# Designing a small binder for an RNA-binding protein from Burkholderiales

The surface this binder covered in the models was a stretch of strands, largely hydrophobic, bordered by loops carrying charged residues and prolines. It belongs to an RNA-binding protein from Burkholderiales, and our sequence may be just one domain of it. Every structure and binding outcome here came from computer prediction, and none was measured in the laboratory.

The target: MAELLINHVQDSTSDEDVRGFLMKYGFPSYDRIQRIPGDGSRPAVLLTFDDLSVAALRKLVPRIHEMYWNNHTITALALNEPPRV

The starting design, a minibinder of 92 residues: QLYREFLAKDVTVQPLGKNAPLTASARNGELYVRPRGKPEKRVVSIRLLPDALEFHFEDGSVARMKVVAMEIHPDVVRVWDENGASVILMRR

Folding the sequences together gives this model.
Amino acid sequence: MAELLINHVQDSTSDEDVRGFLMKYGFPSYDRIQRIPGDGSRPAVLLTFDDLSVAALRKLVPRIHEMYWNNHTITALALNEPPRV
Amino acid sequence: QLYREFLAKDVTVQPLGKNAPLTASARNGELYVRPRGKPEKRVVSIRLLPDALEFHFEDGSVARMKVVAMEIHPDVVRVWDENGASVILMRR
Repeated sequence: MAELLINHVQDSTSDEDVRGFLMKYGFPSYDRIQRIPGDGSRPAVLLTFDDLSVAALRKLVPRIHEMYWNNHTITALALNEPPRV
Repeated sequence: QLYREFLAKDVTVQPLGKNAPLTASARNGELYVRPRGKPEKRVVSIRLLPDALEFHFEDGSVARMKVVAMEIHPDVVRVWDENGASVILMRR
């Protein structure tokens, strides 16, 4: 299981637009998406990939990091695996 | 022992997971946090310690989230409690 945080993804960009964009650049289809609106200045999405390792996700991140997409330059970060509880 | 300190106006706070130990909202540029079982209050600052995330409220009180793991990046901090719930702080 791995998680991807993408900043500067506006509410007007649909979940399916996010899925299609990532798959175009070689990511698997995400299993869950969560919106992180914050105060509106840095809208973000958190994507979960149940069947992808963090190491594998990190290799994909450079394909989209700092890319201009849908009128914004996005940033992408592969998060560490959460601790087991 | 203080890893980082944030003014509430400089960050956003997003609890994640079903059993999150707090809720958070932003209204008119101000951050509000409701610890589980306690009233919602306005946050003025947040402190990251090796074992806790502290929310310092306008009335001088403090709420502490016990932290068992953390991930620190320049613009993002994520912390986890012992139940696997987490909080993400993102620089505005």

Each variant was made from the best design so far, the parent sequence, and compared with it. All edits were in the binder.

## The binder's closing strands and nearby positions

We begin with E to Y at position 82 and M to E at position 90. Binder E82 had only grazed target V85, while M90 rested against target R42. The predicted grip on the target loosened sharply, and no reliable pose emerged. A glutamate might seem a natural partner for arginine, but target L5 and I36 lay nearby, so a charge may have been costly there. The tyrosine could also have contributed.

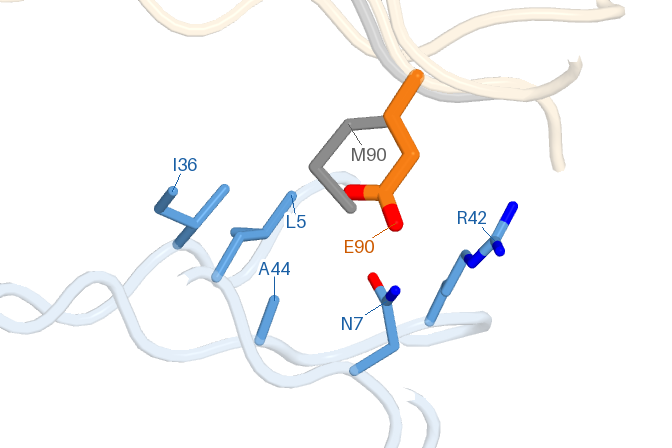
M to E at position 90, laid onto the parent's pose near target L5, I36 and R42, with the old side chain gray, the new one orange and target residues blue. Throughout, dashed lines are the polar contacts of just the one model drawn; the description keeps to bonds found in a majority of the models.

Next came R to H at position 78 and G to W at position 84. Binder R78 had formed a salt bridge with target E3, and G84 just brushed target V85. In summary, the prediction was a setback. H78 lay against target L79 and W84 against P82 and P83, but the salt bridge was gone, as was the hydrogen bond from binder E71 to the target's N80 backbone. The new packing presumably did not repay those losses.

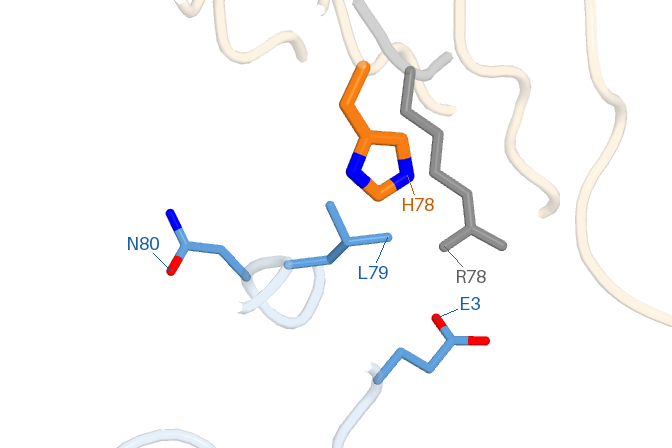
R to H at position 78, with target E3, L79 and N80.

Now consider A to K at position 26 with E to L at position 71. Binder A26 had sat against target D39, while E71 touched target L79 and N80 and hydrogen-bonded to the N80 backbone. For this variant, predicted binding deteriorated. K26 hardly reached D39, despite their opposite charges. L71 kept the packing, but a leucine side chain cannot hydrogen-bond, which may explain part of the decline.

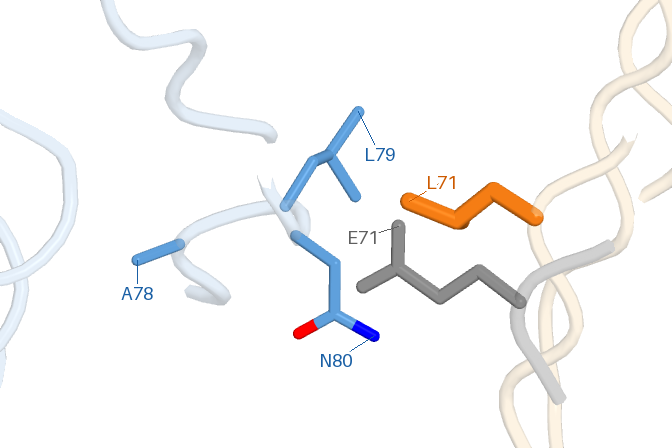
E to L at position 71, with target A78, L79 and N80.

Another variant combined L to K at position 16 with E to K at position 71. Binder L16 had lightly touched target Q34 and L46, and E71 held the L79 and N80 contacts we just saw. At a quick look, the pair seemed to hurt modelled binding badly. The binder found no dependable placement. One lysine brought charge toward a leucine and the other could not accept a hydrogen bond, so either might have been responsible.

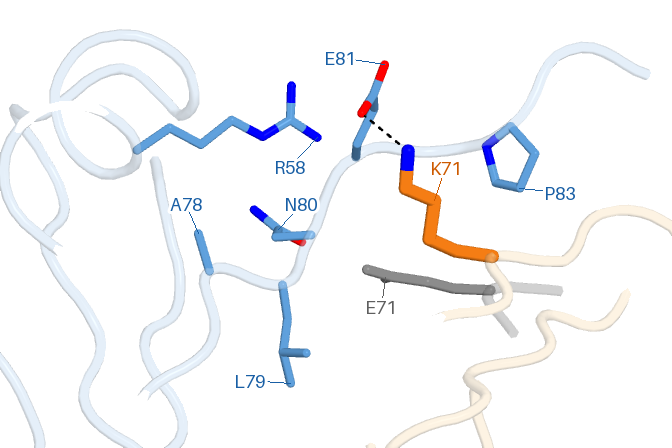
E to K at position 71, with target residues including R58, L79 and N80.

Then came A to R at position 20, a loop residue that had no steady contact with the target. This edit left the binder about as potent as the parent sequence in the prediction. The arginine found no lasting partner either, which probably explains the indifference, although binder T12 lost its contact with target D39.

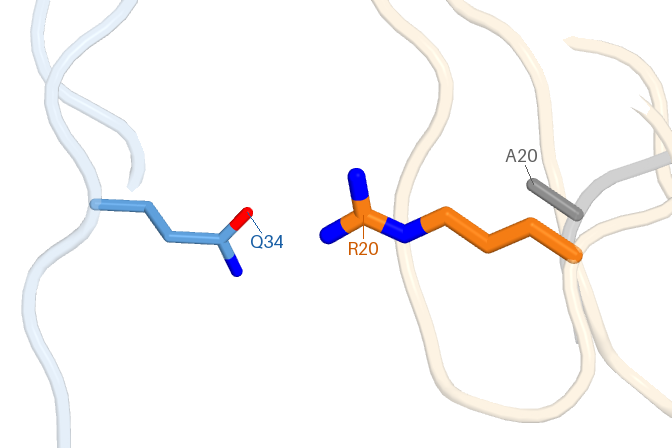
A to R at position 20, with target Q34.

Take G to M at position 84 together with M to D at position 90, where the old residues had skimmed target V85 and leaned on target R42, respectively. In terms of predicted binding, this made the binder far inferior to the parent sequence. No convincing complex formed. An acid at position 90 had again accompanied a collapse, suggesting that it suited the site poorly, though again it had not come alone.

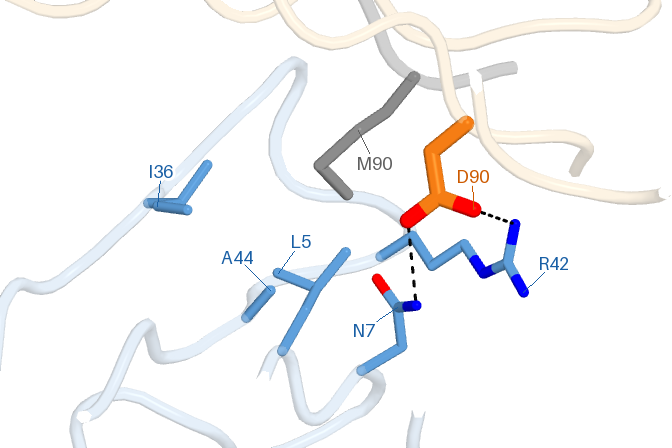
M to D at position 90, with target L5, I36, R42 and A44.

The following variant carried M to Y at position 90 and R to K at position 92. Binder M90 had contacted target R42, and R92 had a salt bridge to target D39. The modelled grip loosened. Yet Y90 touched target I36, R42 and A44, and K92 preserved the bridge. Apart from binder T12 slipping off D39, the contacts offered little explanation.

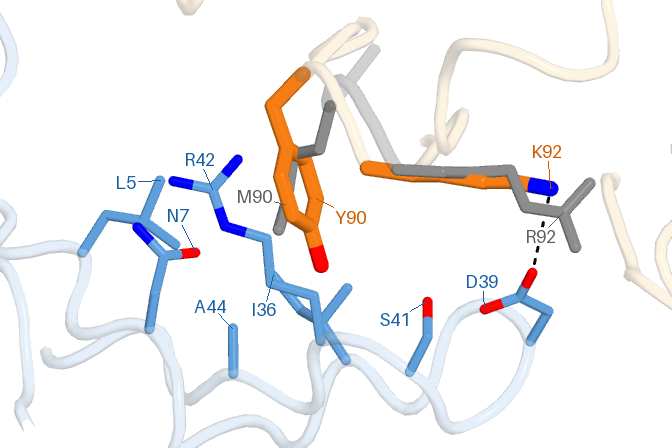
M to Y at position 90 and R to K at position 92, with target residues including I36, D39, R42 and A44.

## Around target L77, L79 and V85, and across the strands

We move to M to F at position 65 and V to I at position 68. Neither old residue had touched the target consistently. The computed verdict was an improvement, and both edits were carried forward. F65 still made no steady contact and I68 merely grazed target V85, but binder L16 now settled against target L46, and M90 against I36. The larger side chains may have adjusted the binder's own packing, though we cannot credit either separately.

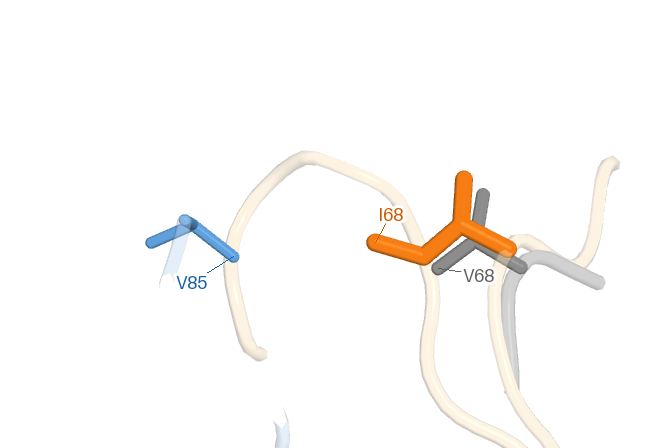
V to I at position 68, with target V85.

In this new parent sequence came H to L at position 73, where the histidine had lain against target L77. Predicted binding deteriorated severely, with no trustworthy pose. Leucine against leucine sounds reasonable, but this edit stood alone, so hydrophobicity was evidently not enough. The histidine's flat shape or polar nitrogens may have mattered.

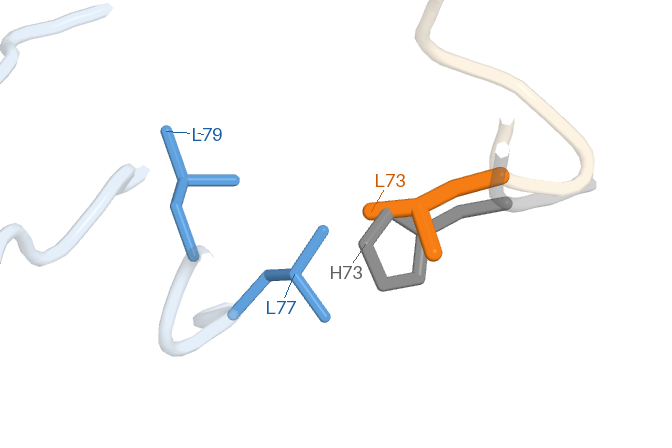
H to L at position 73, with target L77 and L79.

Next were D to E at position 75 and M to F at position 90. In this parent, binder D75 formed a salt bridge with target R42, and M90 nestled against target L5 and I36. On a quick pass, the pair seemed to hurt predicted binding greatly. E75 kept the bridge and F90 kept both neighbours, so the contacts did not account for it. A rigid ring may have fitted less well than flexible methionine.

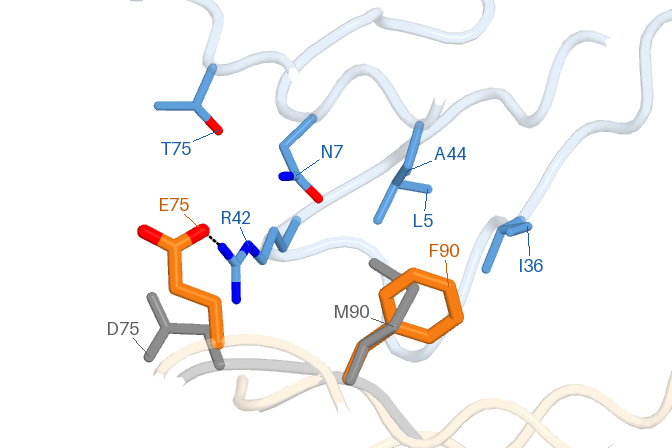
M to F at position 90 and D to E at position 75, with target residues including L5, I36 and R42.

We then had L to S at position 16 and E to Q at position 71. Binder L16 had rested on target L46, and E71 on target L79 and N80, with its backbone hydrogen bond. The models rendered this binder much less potent than the parent sequence. S16 scarcely reached target Q34 and L46, while Q71 kept the hydrogen bond but lost L79. Thinner hydrophobic contact at both sites was a plausible cause.

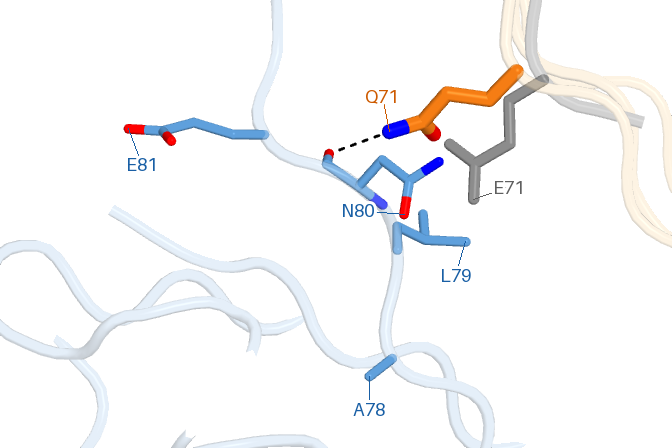
E to Q at position 71, with target L79, N80 and E81.

Consider L to M at position 16 with I to S at position 88. Binder L16 had contacted target L46, and I88 had faintly touched target L5 and I36. As a binder, this variant was predicted to be far inferior to its parent. It had no settled pose. Methionine is a mild replacement, so one might suspect the serine, which removed hydrophobic bulk from a strand, but the two were not separated.

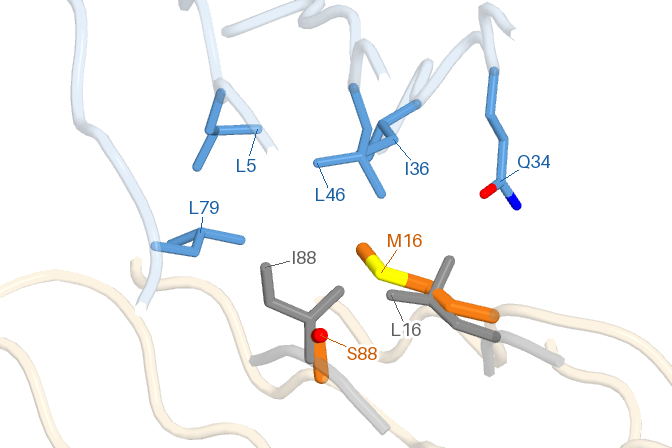
L to M at position 16 and I to S at position 88, with target residues including L5, I36 and L46.

Then came L to K at position 7 and E to S at position 71. Binder L7 had no regular target partner, whereas E71 engaged target L79 and N80. The computed grip loosened. K7 stayed clear of the target, and S71 retained the hydrogen bond to the N80 backbone without reaching L79. Binder L16 and M90 also lost target L46 and I36, respectively. The hydrogen bond alone was apparently insufficient.

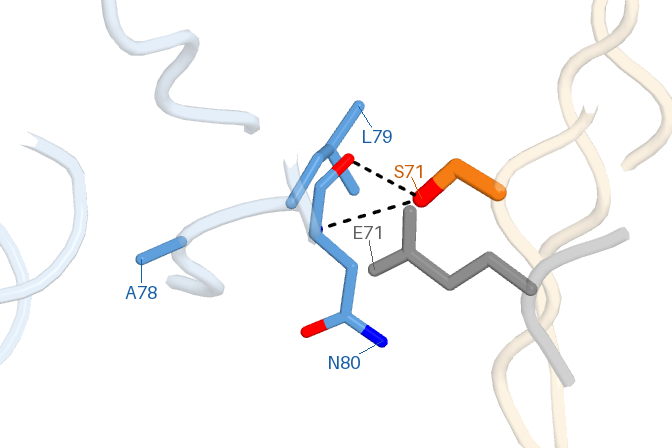
E to S at position 71, with target A78, L79 and N80.

Another single edit was H to Y at position 73, replacing the ring that touched target L77. In short, the models showed a setback. Y73 reached target L77 and L79 and hydrogen-bonded to the N80 backbone, while binder E71 lost both L79 and that bond. The longer ring seemed to displace its neighbour, trading contacts more than adding them.

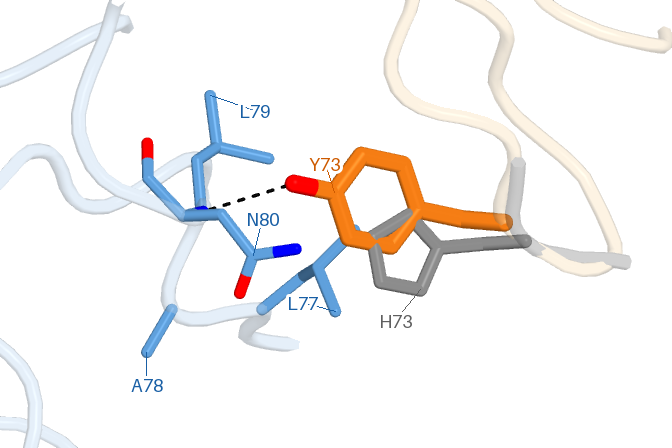
H to Y at position 73, with target L77, L79 and N80.

## Target Q34 to D39 and the proline loop

Now take L to K at position 7 with L to F at position 16. Binder L7 had been out of steady contact, and L16 lay on target L46. For this variant, predicted binding improved, and both edits entered the parent sequence. F16 spread across target Q34, I36 and L46, although binder D75 lost its bridge to target R42 and M90 lost I36. K7 still had no steady partner, so the broad ring was the likelier contributor, without being isolated here.

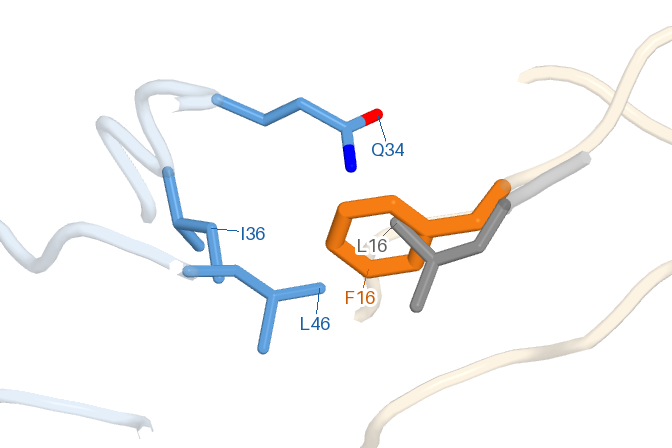
L to F at position 16, with target Q34, I36 and L46.

Next was T to I at position 12, where the threonine had touched target G38 and D39. At first glance, this seemed to help predicted binding, and it was carried forward. I12 contacted only G38, and binder M90 regained target I36. Isoleucine keeps threonine's strand-friendly branching, and its nonpolar surface may have fitted better against the exposed backbone of a glycine.

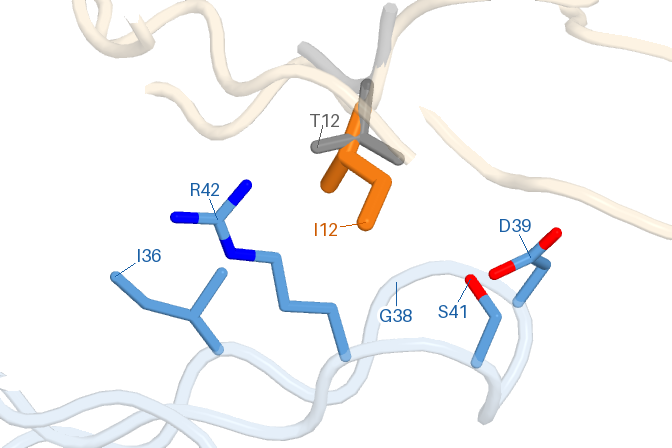
T to I at position 12, with target I36, G38 and D39.

We then come to H to L at position 73 with W to K at position 80. Binder H73 had touched target L77, and W80 covered target P82 and P83. The pair was predicted to make the binder far less potent than the parent sequence. L73 retained L77, and K80 bridged to target E81 and touched P82 but not P83. New backbone hydrogen bonds joined binder I68 and M70 to target V85 and P83. Losing an aromatic face against prolines may have cost something, but the leucine had already been very damaging by itself.

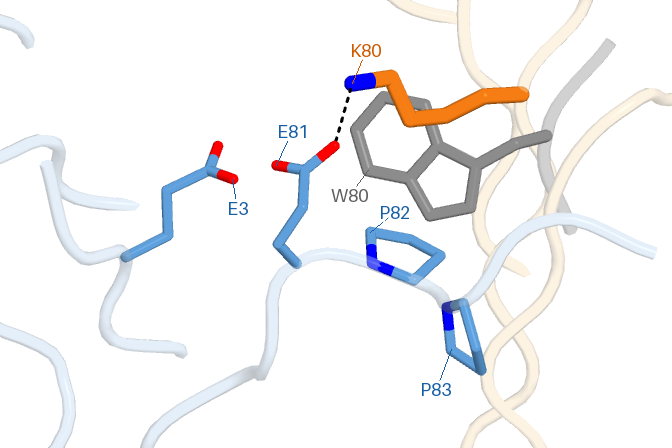
W to K at position 80, with target E81, P82 and P83.

Here is F to S at position 16, where the ring had spanned target Q34, I36 and L46. In terms of modelled binding, this left the binder inferior to the parent sequence. S16 and the backbone of binder P15 each hydrogen-bonded to Q34, but the residue's hydrophobic packing vanished. Those bonds apparently could not replace it.

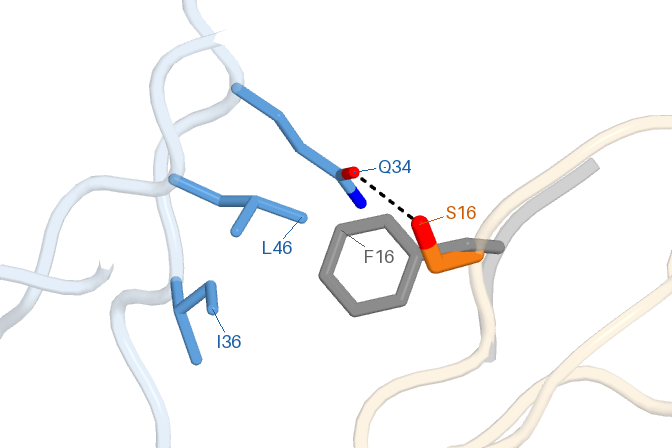
F to S at position 16, with target Q34, I36 and L46.

## What this target wants from a binder

The best design overall carried K7, I12, F16, F65 and I68. Its predicted binding was far better than that of the starting design, and its interface was modelled with confidence.

Its sequence: QLYREFKAKDVIVQPFGKNAPLTASARNGELYVRPRGKPEKRVVSIRLLPDALEFHFEDGSVARFKVIAMEIHPDVVRVWDENGASVILMRR

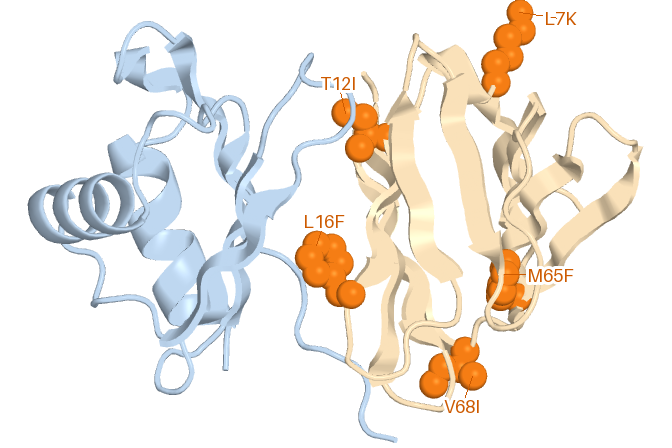
The whole final complex, with the target pale blue, the binder pale orange and the side chains that differ from the start as orange spheres.

The predictions favored hydrophobic cover for the target's strands and the adjoining loop: phenylalanine at binder position 16 over Q34, I36 and L46, isoleucine at 12 against G38, and flexible methionine at 90 against I36, R42 and A44. They also favored F65 and I68 as a pair, perhaps for indirect support.

Toward the target's C-terminus, they favored histidine at binder position 73 against L77, and glutamate at 71, which both touched L79 and hydrogen-bonded to the N80 backbone. Binder W80 covered the two prolines, while R78 and R92 paired with target E3 and D39. The evidence for positions 71, 78, 80, 90 and 92 came only from combined edits.

The clearest things to avoid, in these predictions, were leucine or tyrosine at binder position 73 and serine at 16. Acids or aromatic rings at 90, and every replacement tried at 71, appeared only in weaker variants. New hydrogen bonds or salt bridges did not rescue predicted binding when existing packing was given up.